Redesigning a minibinder for ZapB

The target is cell division protein ZapB from a Gemmatimonadales bacterium.

Target sequence: MSGSVEGETTDRQALSRLERAVGELLEEVEGLRGRSARHEVRVRDLEALLRRFTKGDDDPARLLAQVAELEEENDLLKGRIQEGREGVERLLARIRFLEDQR

Starting minibinder: MDRQTIIQLIQVLVELIQLRRSFSRSMEKSGDTSESSQRVIRRYDVVINDLKEILKRNIKDDPELKKYFEESLKNA

Here is the predicted structure of the unmutated complex.
């Protein structure tokens, strides 16, 4: 059973590579926060523009639709980020624990 | 690799598949076809495939683990 040094080294290398790949996945999921921040800026810009339209002659219906769309997209993105981060972080911790036990 | 570690990695694989599915469903719901979201899907697929290869190598001679693996993926 524990006589194969090459087998254990290969298992350790495989777990280390897996840990790295999961870490890169976590980084990519967290990288989506930049999109969320840009959506928030866009919403603030459109809301400021809309406040000017309620005083002017412009038709605000298109801007209201854009705000609603961006807010919905951002809510879904935030949920996706949170779920992905929590899940992947938990799995990364489990993999690191398994890697460190040998 | 010991049996308990293999069982834990099978559980990790199932959870990864479930996370990928949830991410993909959220993309569909919002109509998100962005490159940044597609990169996340591709990263999930790399990890899932890597883990499948690790598991296949370590369970090929163990019928009970093989059955557990297949049943776990069927329910994922």
């Amino acid at each position: 059973m524990s006589g194969s040094v090459e087998g254990e080294t290969t298992d350790r290398q495989a777990l280390s590579r897996l840990e790295r790949a999961v870490g890169e996945l976590l980084e990519e999921v967290e990288g989506l926060r930049g999109r969320s921040a840009r959506h928030e800026v866009r919403v603030r810009d459109l809301e400021a523009l809309l406040r000017r339209f309620t005083k002017g002659d412009d038709d605000p219906a298109r801007l209201l639709a854009q705000v609603a769309e961006l807010e919905e997209e951002n809510d879904l993105l935030k949920g996706r980020i949170q779920e992905g981060r929590e899940g992947v972080e938990r799995l990364l911790a489990r993999i690191r624990f398994l890697e460190d036990q040998r | 690799m010991d049996r308990q570690t293999i069982i834990q990695l099978i559980q990790v694989l199932v959870e990864l598949i479930q996370l990928r599915r949830s991410f993909s469903r959220s993309m569909e719901k919002s109509g998100d076809t962005s490159e940044s979201s597609q990169r996340v899907i591709r990263r999930y697929d790399v990890v899932i495939n890597d883990l499948k290869e690790i598991l296949k190598r370590n369970i090929k001679d163990d019928p009970e683990l093989k059955k557990y693996f297949e049943e776990s993926l069927k329910n994922a």

All structures and binding outcomes here come from computational prediction, and none has been measured.

1. Can I order D2S/F23Y/S26D without worrying about losing binding? Prediction: No, binding likely drops sharply, and the starting design remains the running best. Binder S26, in the first helix, hydrogen-bonds to target R80. Aspartate loses that bonding and puts a negative charge near target E83, which may repel it. Binder Y23 keeps phenylalanine's contacts with target L32 and R80, while position 2 has little contact to lose.

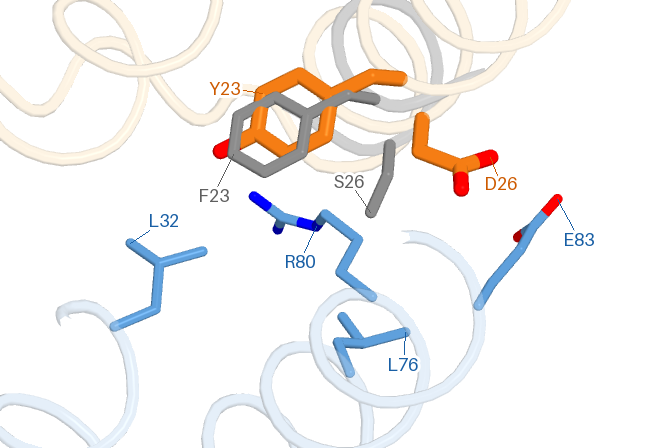
S26D and F23Y, with old side chains in gray, new ones in orange, and target L32, L76, R80 and E83 in blue. Throughout, dashed lines are the polar contacts of just the one model drawn; a bond that most other predictions lack is treated as absent in the text.

2. Is it correct to say that S26I/S36Q/S37D outperforms the running best in binding ZapB? Prediction: No, it underperforms badly. The three binder serines make hydrogen bonds to target R35, R80 or both. Larger replacements may not fit this polar cluster, but the variant has no reliable bound structure in which to check.

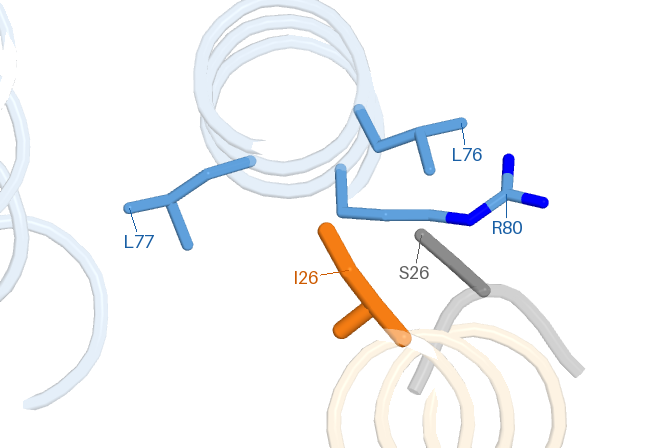
S26I beside target L76, L77 and R80.

3. Will S26W/D32S/S36T let the binder engage the target more strongly? Prediction: No, far less strongly. In the running best, loop residue D32 forms salt bridges with target R35 and R80, the arginines that binder S36 and S26 also hold. The variant's placement is uncertain, though removing that charge and adding a bulky tryptophan nearby could both hurt.

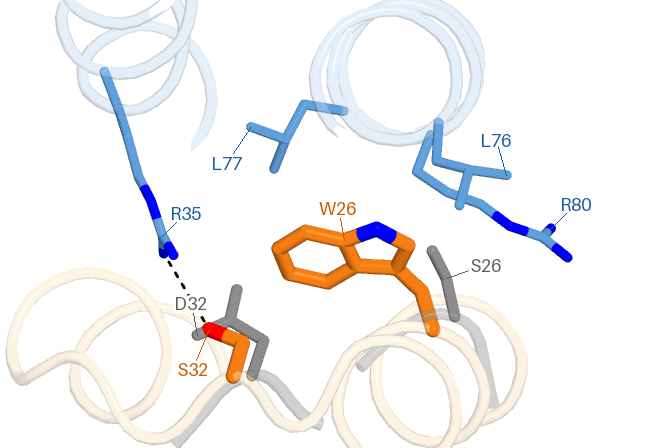
S26W and D32S with target R35, L76, L77 and R80.

4. Does the E15L/D32S/S36L variant bind the target less well than the running best? Prediction: Yes, much less well. Binder E15 pairs with target R90 and R94 and rests against L91. Leucine cannot make those salt bridges, and the other substitutions remove partners of target R35 and R80. No dependable complex emerges, plausibly because both arginine patches lose their counter-charges.

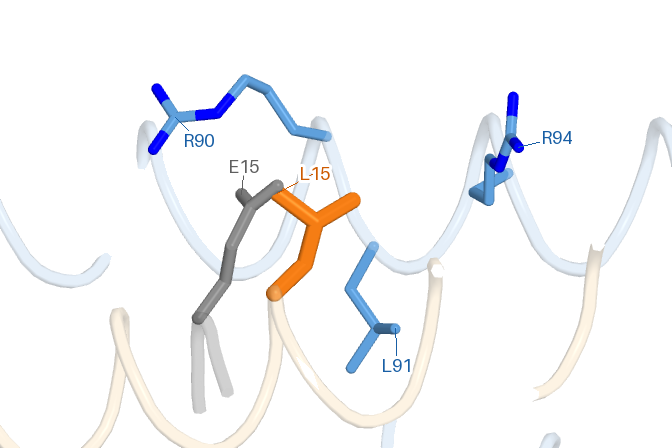
E15L near target R90, L91 and R94.

5. I need a binder at least as good as the running best. Does V12I/S30T/D50V clear that bar? Prediction: Yes, it surpasses it and becomes the running best. Binder I12 keeps valine's contacts with target L91 and I95 and adds R94, while binder T30 behaves like the serine it replaces. In the second helix, D50 only grazes target A21, whereas V50 lies against target R17 and L18. Binder E53 also gains a salt bridge to target R17. Broader nonpolar contact probably helps, though no substitution can be credited alone.

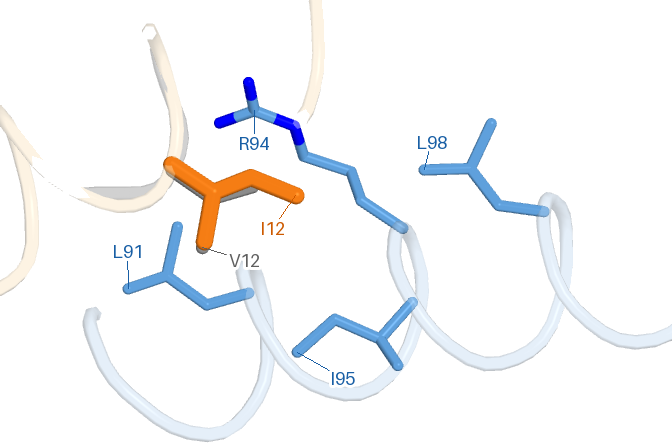
V12I among target L91, R94, I95 and L98.

6. Can I order S36W/V47F and expect to keep binding? Prediction: No, binding likely falls steeply. Binder V47 sits against target A21, V22 and L25, and binder S36 hydrogen-bonds to target R35. Aromatic rings may be too large for these sites, although the variant cannot be placed well enough to show a clash.

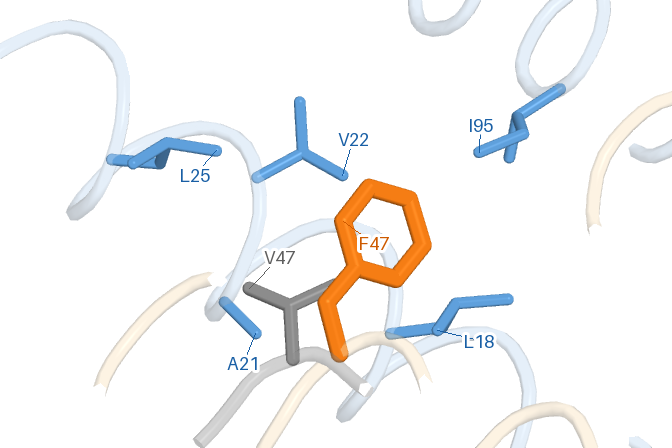
V47F with target L18, A21, V22, L25 and I95.

7. Is it fair to say that M1T/R43K outperforms the running best in binding? Prediction: No, it underperforms. Binder K43 keeps arginine's salt bridge to target E24 and its contacts with L25 and E28, and binder T1 still hydrogen-bonds to target D11. These local contacts explain little. The cost may lie elsewhere, since the binder loses salt bridges to target R17 and R102 and a hydrogen bond to R35.

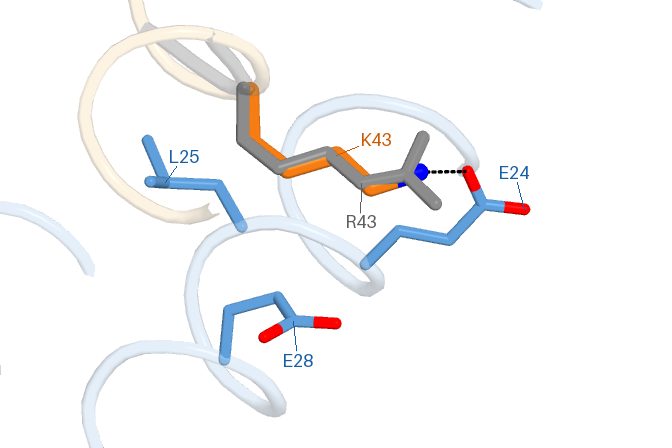
R43K facing target E24, L25 and E28.

8. Will F23N/S34N let the binder engage ZapB more strongly? Prediction: Yes, more strongly, and both substitutions carry forward. Binder F23 leans on target L32 and R80, whereas N23 hydrogen-bonds to R80. In the loop, N34 trades serine's hydrogen bond with target R35 for packing against it. Binder L19, M27 and K29 gain contacts as S26 and T30 lose their hydrogen bonds to target R80. A smaller, polar residue at 23 may let this end of the helix settle better.

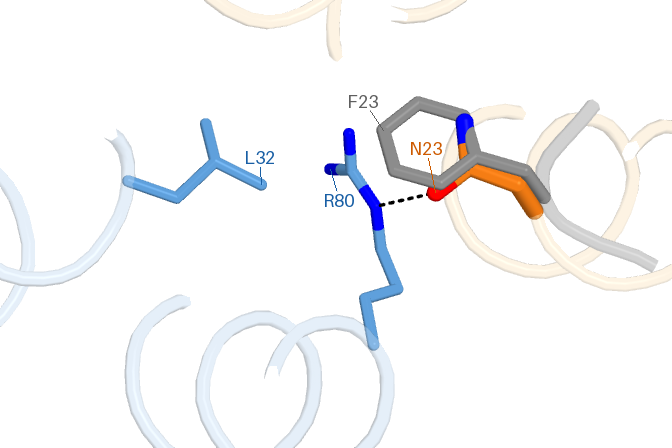
F23N next to target L32 and R80.

9. Does M1N/I12G/M27L bind the target less well than the running best? Prediction: Yes, far less well. Binder I12 covers target L91, R94 and I95, but glycine only brushes R94. Binder N1 lets go of target D11, while L27 keeps methionine's contact with target R80. Glycine is a likely contributor, since it removes a hydrophobic side chain and tends to destabilize helices.

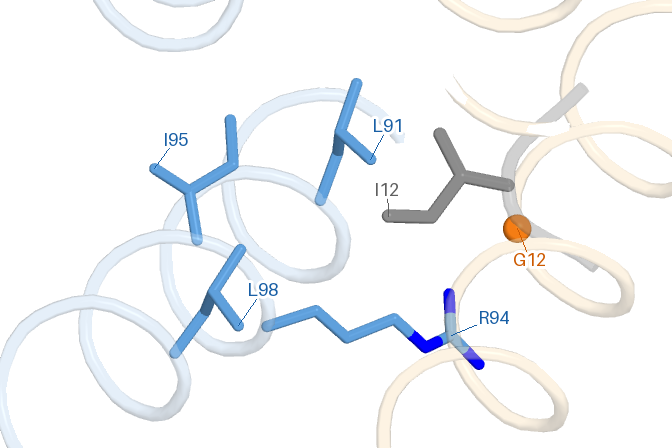
I12G with target L91, R94, I95 and L98.

10. I need binding that at least matches the running best. Does T5L/Q8I/L19Q deliver it? Prediction: No, it falls far short. Binder L19 lies over target E83 and G87, and glutamine keeps only E83. The surface exposed at a glycine may prefer a nonpolar cover. Binder L5 still meets target L98, but position 8 shifts from target L98 to R94, and the binder's first two residues release target D11 and R102.

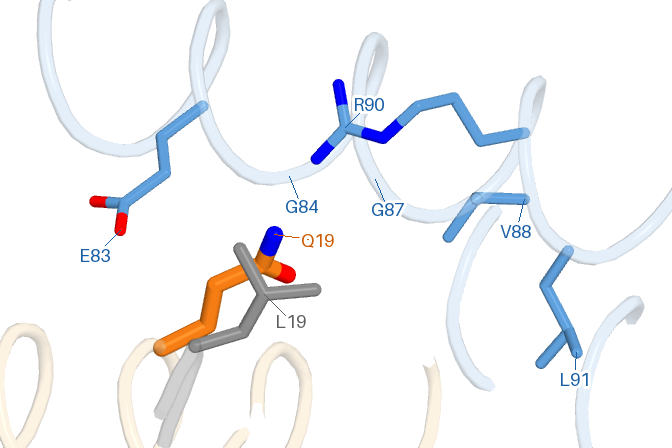
L19Q alongside target E83, G84, G87, V88, R90 and L91.

11. Can I order N34S/R43A without risking binding? Prediction: No, binding likely drops. Binder R43 forms a salt bridge with target E24 and stretches across L25 and E28, while alanine reaches only L25. That loss is a plausible cause. However, N34S also undoes part of an earlier improvement, even as it restores a hydrogen bond to target R35.

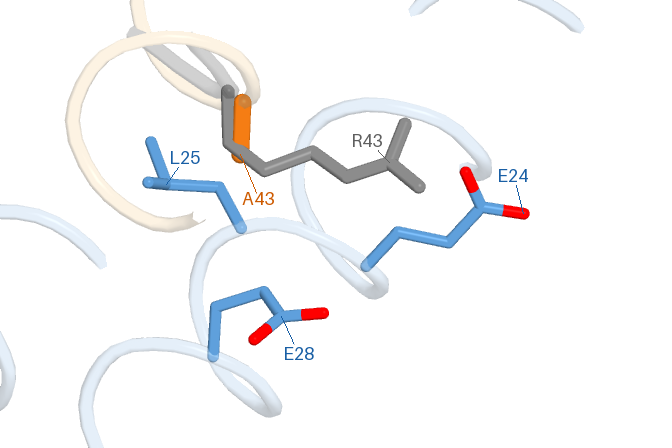
R43A opposite target E24, L25 and E28.

12. Is it correct to say that Q11R/R39Q/V47E binds better than the running best? Prediction: No, it underperforms by a wide margin. The variant has no trustworthy bound arrangement, so the old contacts are the only guide. R39Q removes the charge that pairs with target E28, and Q11R adds a positive charge near target R94. V47E brings a carboxylate to nonpolar target A21, V22 and L25, where burying it is probably costly.

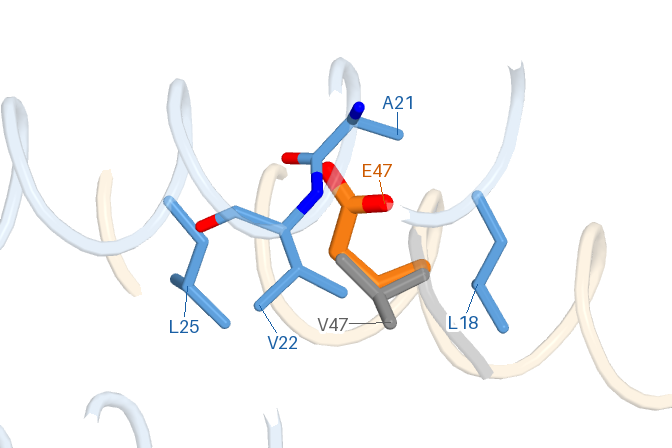
V47E with target L18, A21, V22 and L25.

13. Will L16Q/Y44M let the binder grip the target more strongly? Prediction: No, much less strongly. Binder L16 rests on target L91, a contact glutamine gives up. Binder Y44 spans target L25 and V88, whereas methionine retains only L25. Both substitutions appear to thin the hydrophobic center of the interface, and the contacts with target D11 and R102 disappear as well.

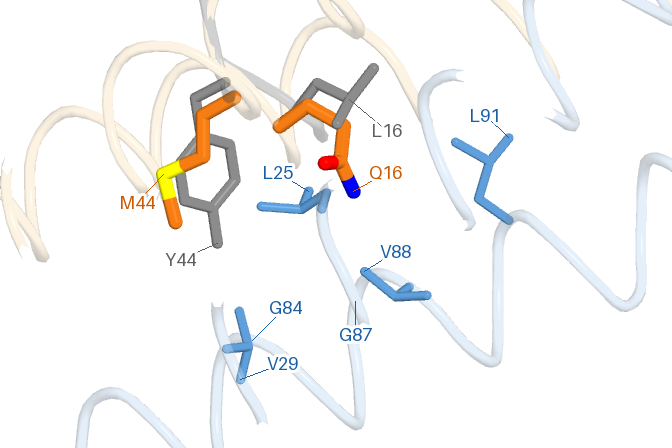
Y44M and L16Q among target L25, V29, G84, G87, V88 and L91.

14. Does the T5F/I12Y variant bind ZapB less well than the running best? Prediction: Yes, less well. Binder F5 keeps threonine's contact with target L98 and adds L15 and R94, while binder Y12 exchanges target I95 for R90. Between them, binder Q8 loses target L98 and binder L9 loses target L15. The rings may be gaining contacts at their neighbors' expense.

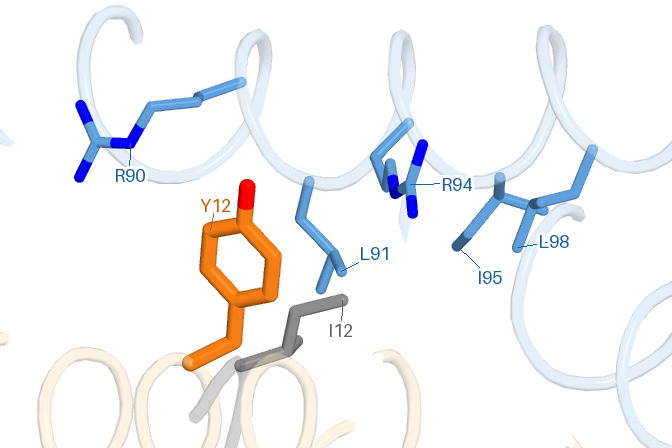
I12Y beside target R90, L91, R94, I95 and L98.

15. I need a binder no weaker than the running best. Does M27Q/D32N/R43G qualify? Prediction: No, it falls well short. Asparagine resembles binder D32 in shape but is neutral, and the salt bridges to target R35 and R80 vanish. Binder Q27 scarcely reaches target R80, where methionine rested, and G43 gives up target E24 and E28. These losses apparently outweigh any relief from removing a negative charge near target E73.

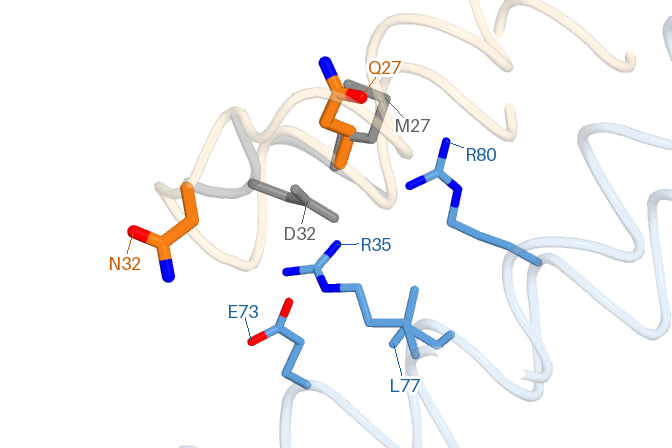
D32N and M27Q with target R35, E73, L77 and R80.

16. Can I order S37Q/Y44F without worrying about losing binding? Prediction: No, a large drop is likely. Binder S37 hydrogen-bonds to both target R35 and R80, and glutamine may be too long for that role. Y44F removes only a hydroxyl from the ring that meets target L25 and V88. With the variant's position unresolved, the two effects cannot be separated.

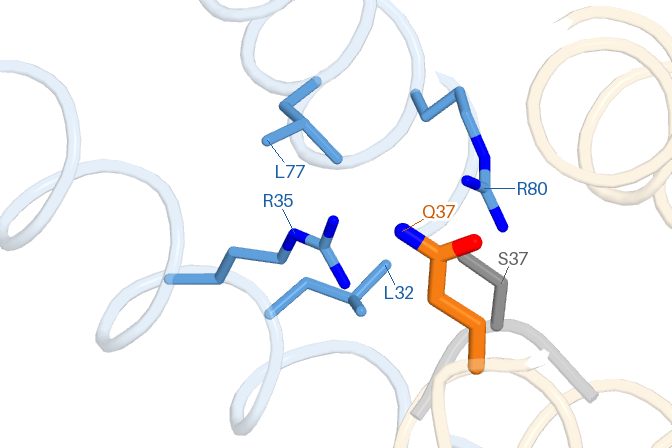
S37Q near target L32, R35, L77 and R80.

17. Is it accurate to say that R43E/V47E/L51I outperforms the running best in binding? Prediction: No, it greatly underperforms. R43E reverses the charge that pairs with target E24, V47E puts an acid at a nonpolar patch, and L51I reshapes a side chain resting on target L18. Repulsion from target E24 and E28 is a reasonable guess, but there is no reliable complex to confirm it.

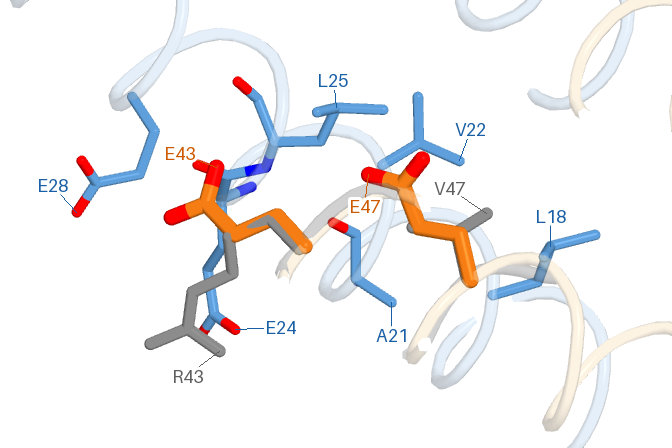
V47E and R43E, with the variant laid onto the earlier design's pose, beside target L18, A21, V22, E24, L25 and E28.

18. Will Q8E/V50I let the binder engage the target more strongly? Prediction: No, about as strongly, so the running best stays. Binder E8 touches target L98 as glutamine does, and binder I50 keeps valine's contacts with target R17 and L18. A hydrogen bond to target R80 passes from binder N23 to S26. Both sites seem to tolerate these modest changes.

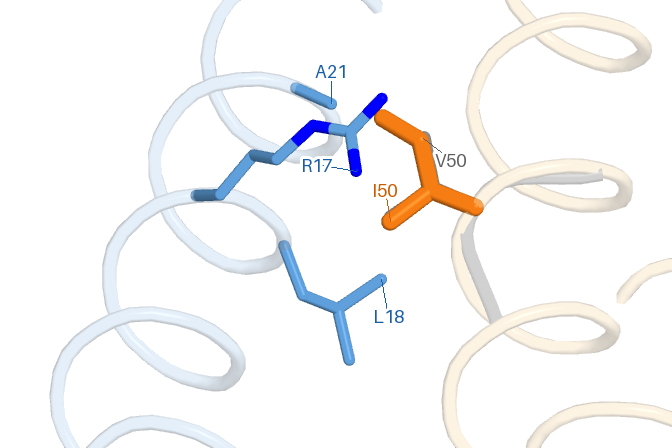
V50I with target R17, L18 and A21.

19. Does V47A/K74R bind the target less well than the running best? Prediction: No, it binds better and becomes the running best. Binder A47 keeps target A21 but gives up valine's contacts with V22 and L25. Position 74, in the third helix, has no lasting target contact with either side chain. The contacts do not readily explain the gain. Alanine may favor the helix or ease a tight fit, and binder D32 no longer sits close to negatively charged target E73.

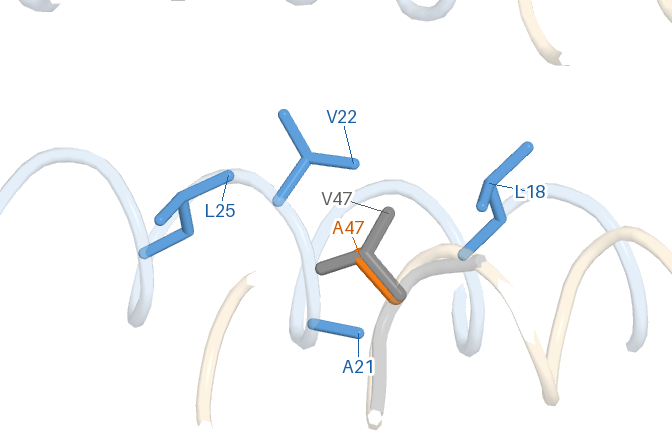
V47A facing target L18, A21, V22 and L25.

The best design overall carries V12I/F23N/S30T/S34N/V47A/D50V/K74R. It has a confidently modelled interface and is predicted to bind far better than the starting design.

Final sequence: MDRQTIIQLIQILVELIQLRRSNSRSMEKTGDTNESSQRVIRRYDVAINVLKEILKRNIKDDPELKKYFEESLRNA

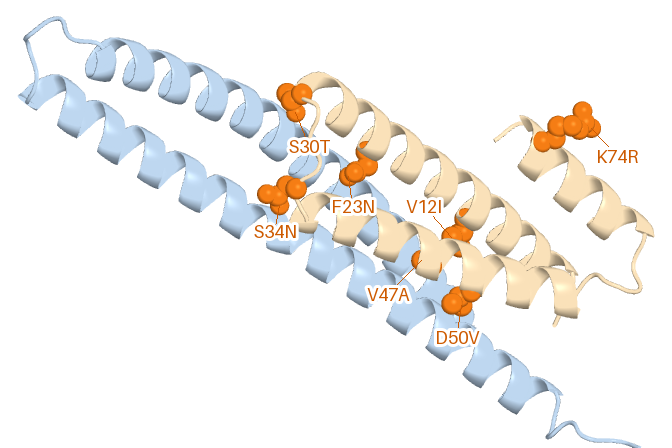
The final complex, with the target in pale blue, the binder in pale orange, and side chains that differ from the start as orange spheres.

So what does ZapB want from a binder? Because the substitutions come in groups, the preferences at single positions are inferences. The predictions favor a hydrophobic center, with binder I12, L16 and L19 along target I95, L91 and G87, and binder Y44 spanning target L25 and V88. They also favor a small side chain at binder position 47, opposite target A21, and valine or isoleucine at 50, against target R17 and L18.

Around that center, they favor complementary charges: binder E15 for target R90 and R94, binder D32 for target R35 and R80, binder E53 for target R17, and binder R39 and R43 for target E28 and E24. Near target R35 and R80, compact polar side chains such as binder N23, S26, S36 and S37 fare best.

On the binder, the predictions argue against neutralizing positions 15 or 32, replacing R43, and enlarging the serines at 26, 36 or 37. They also disfavor glycine or tyrosine at 12, glutamine at 16 or 19, and an aromatic ring or an acid at 47.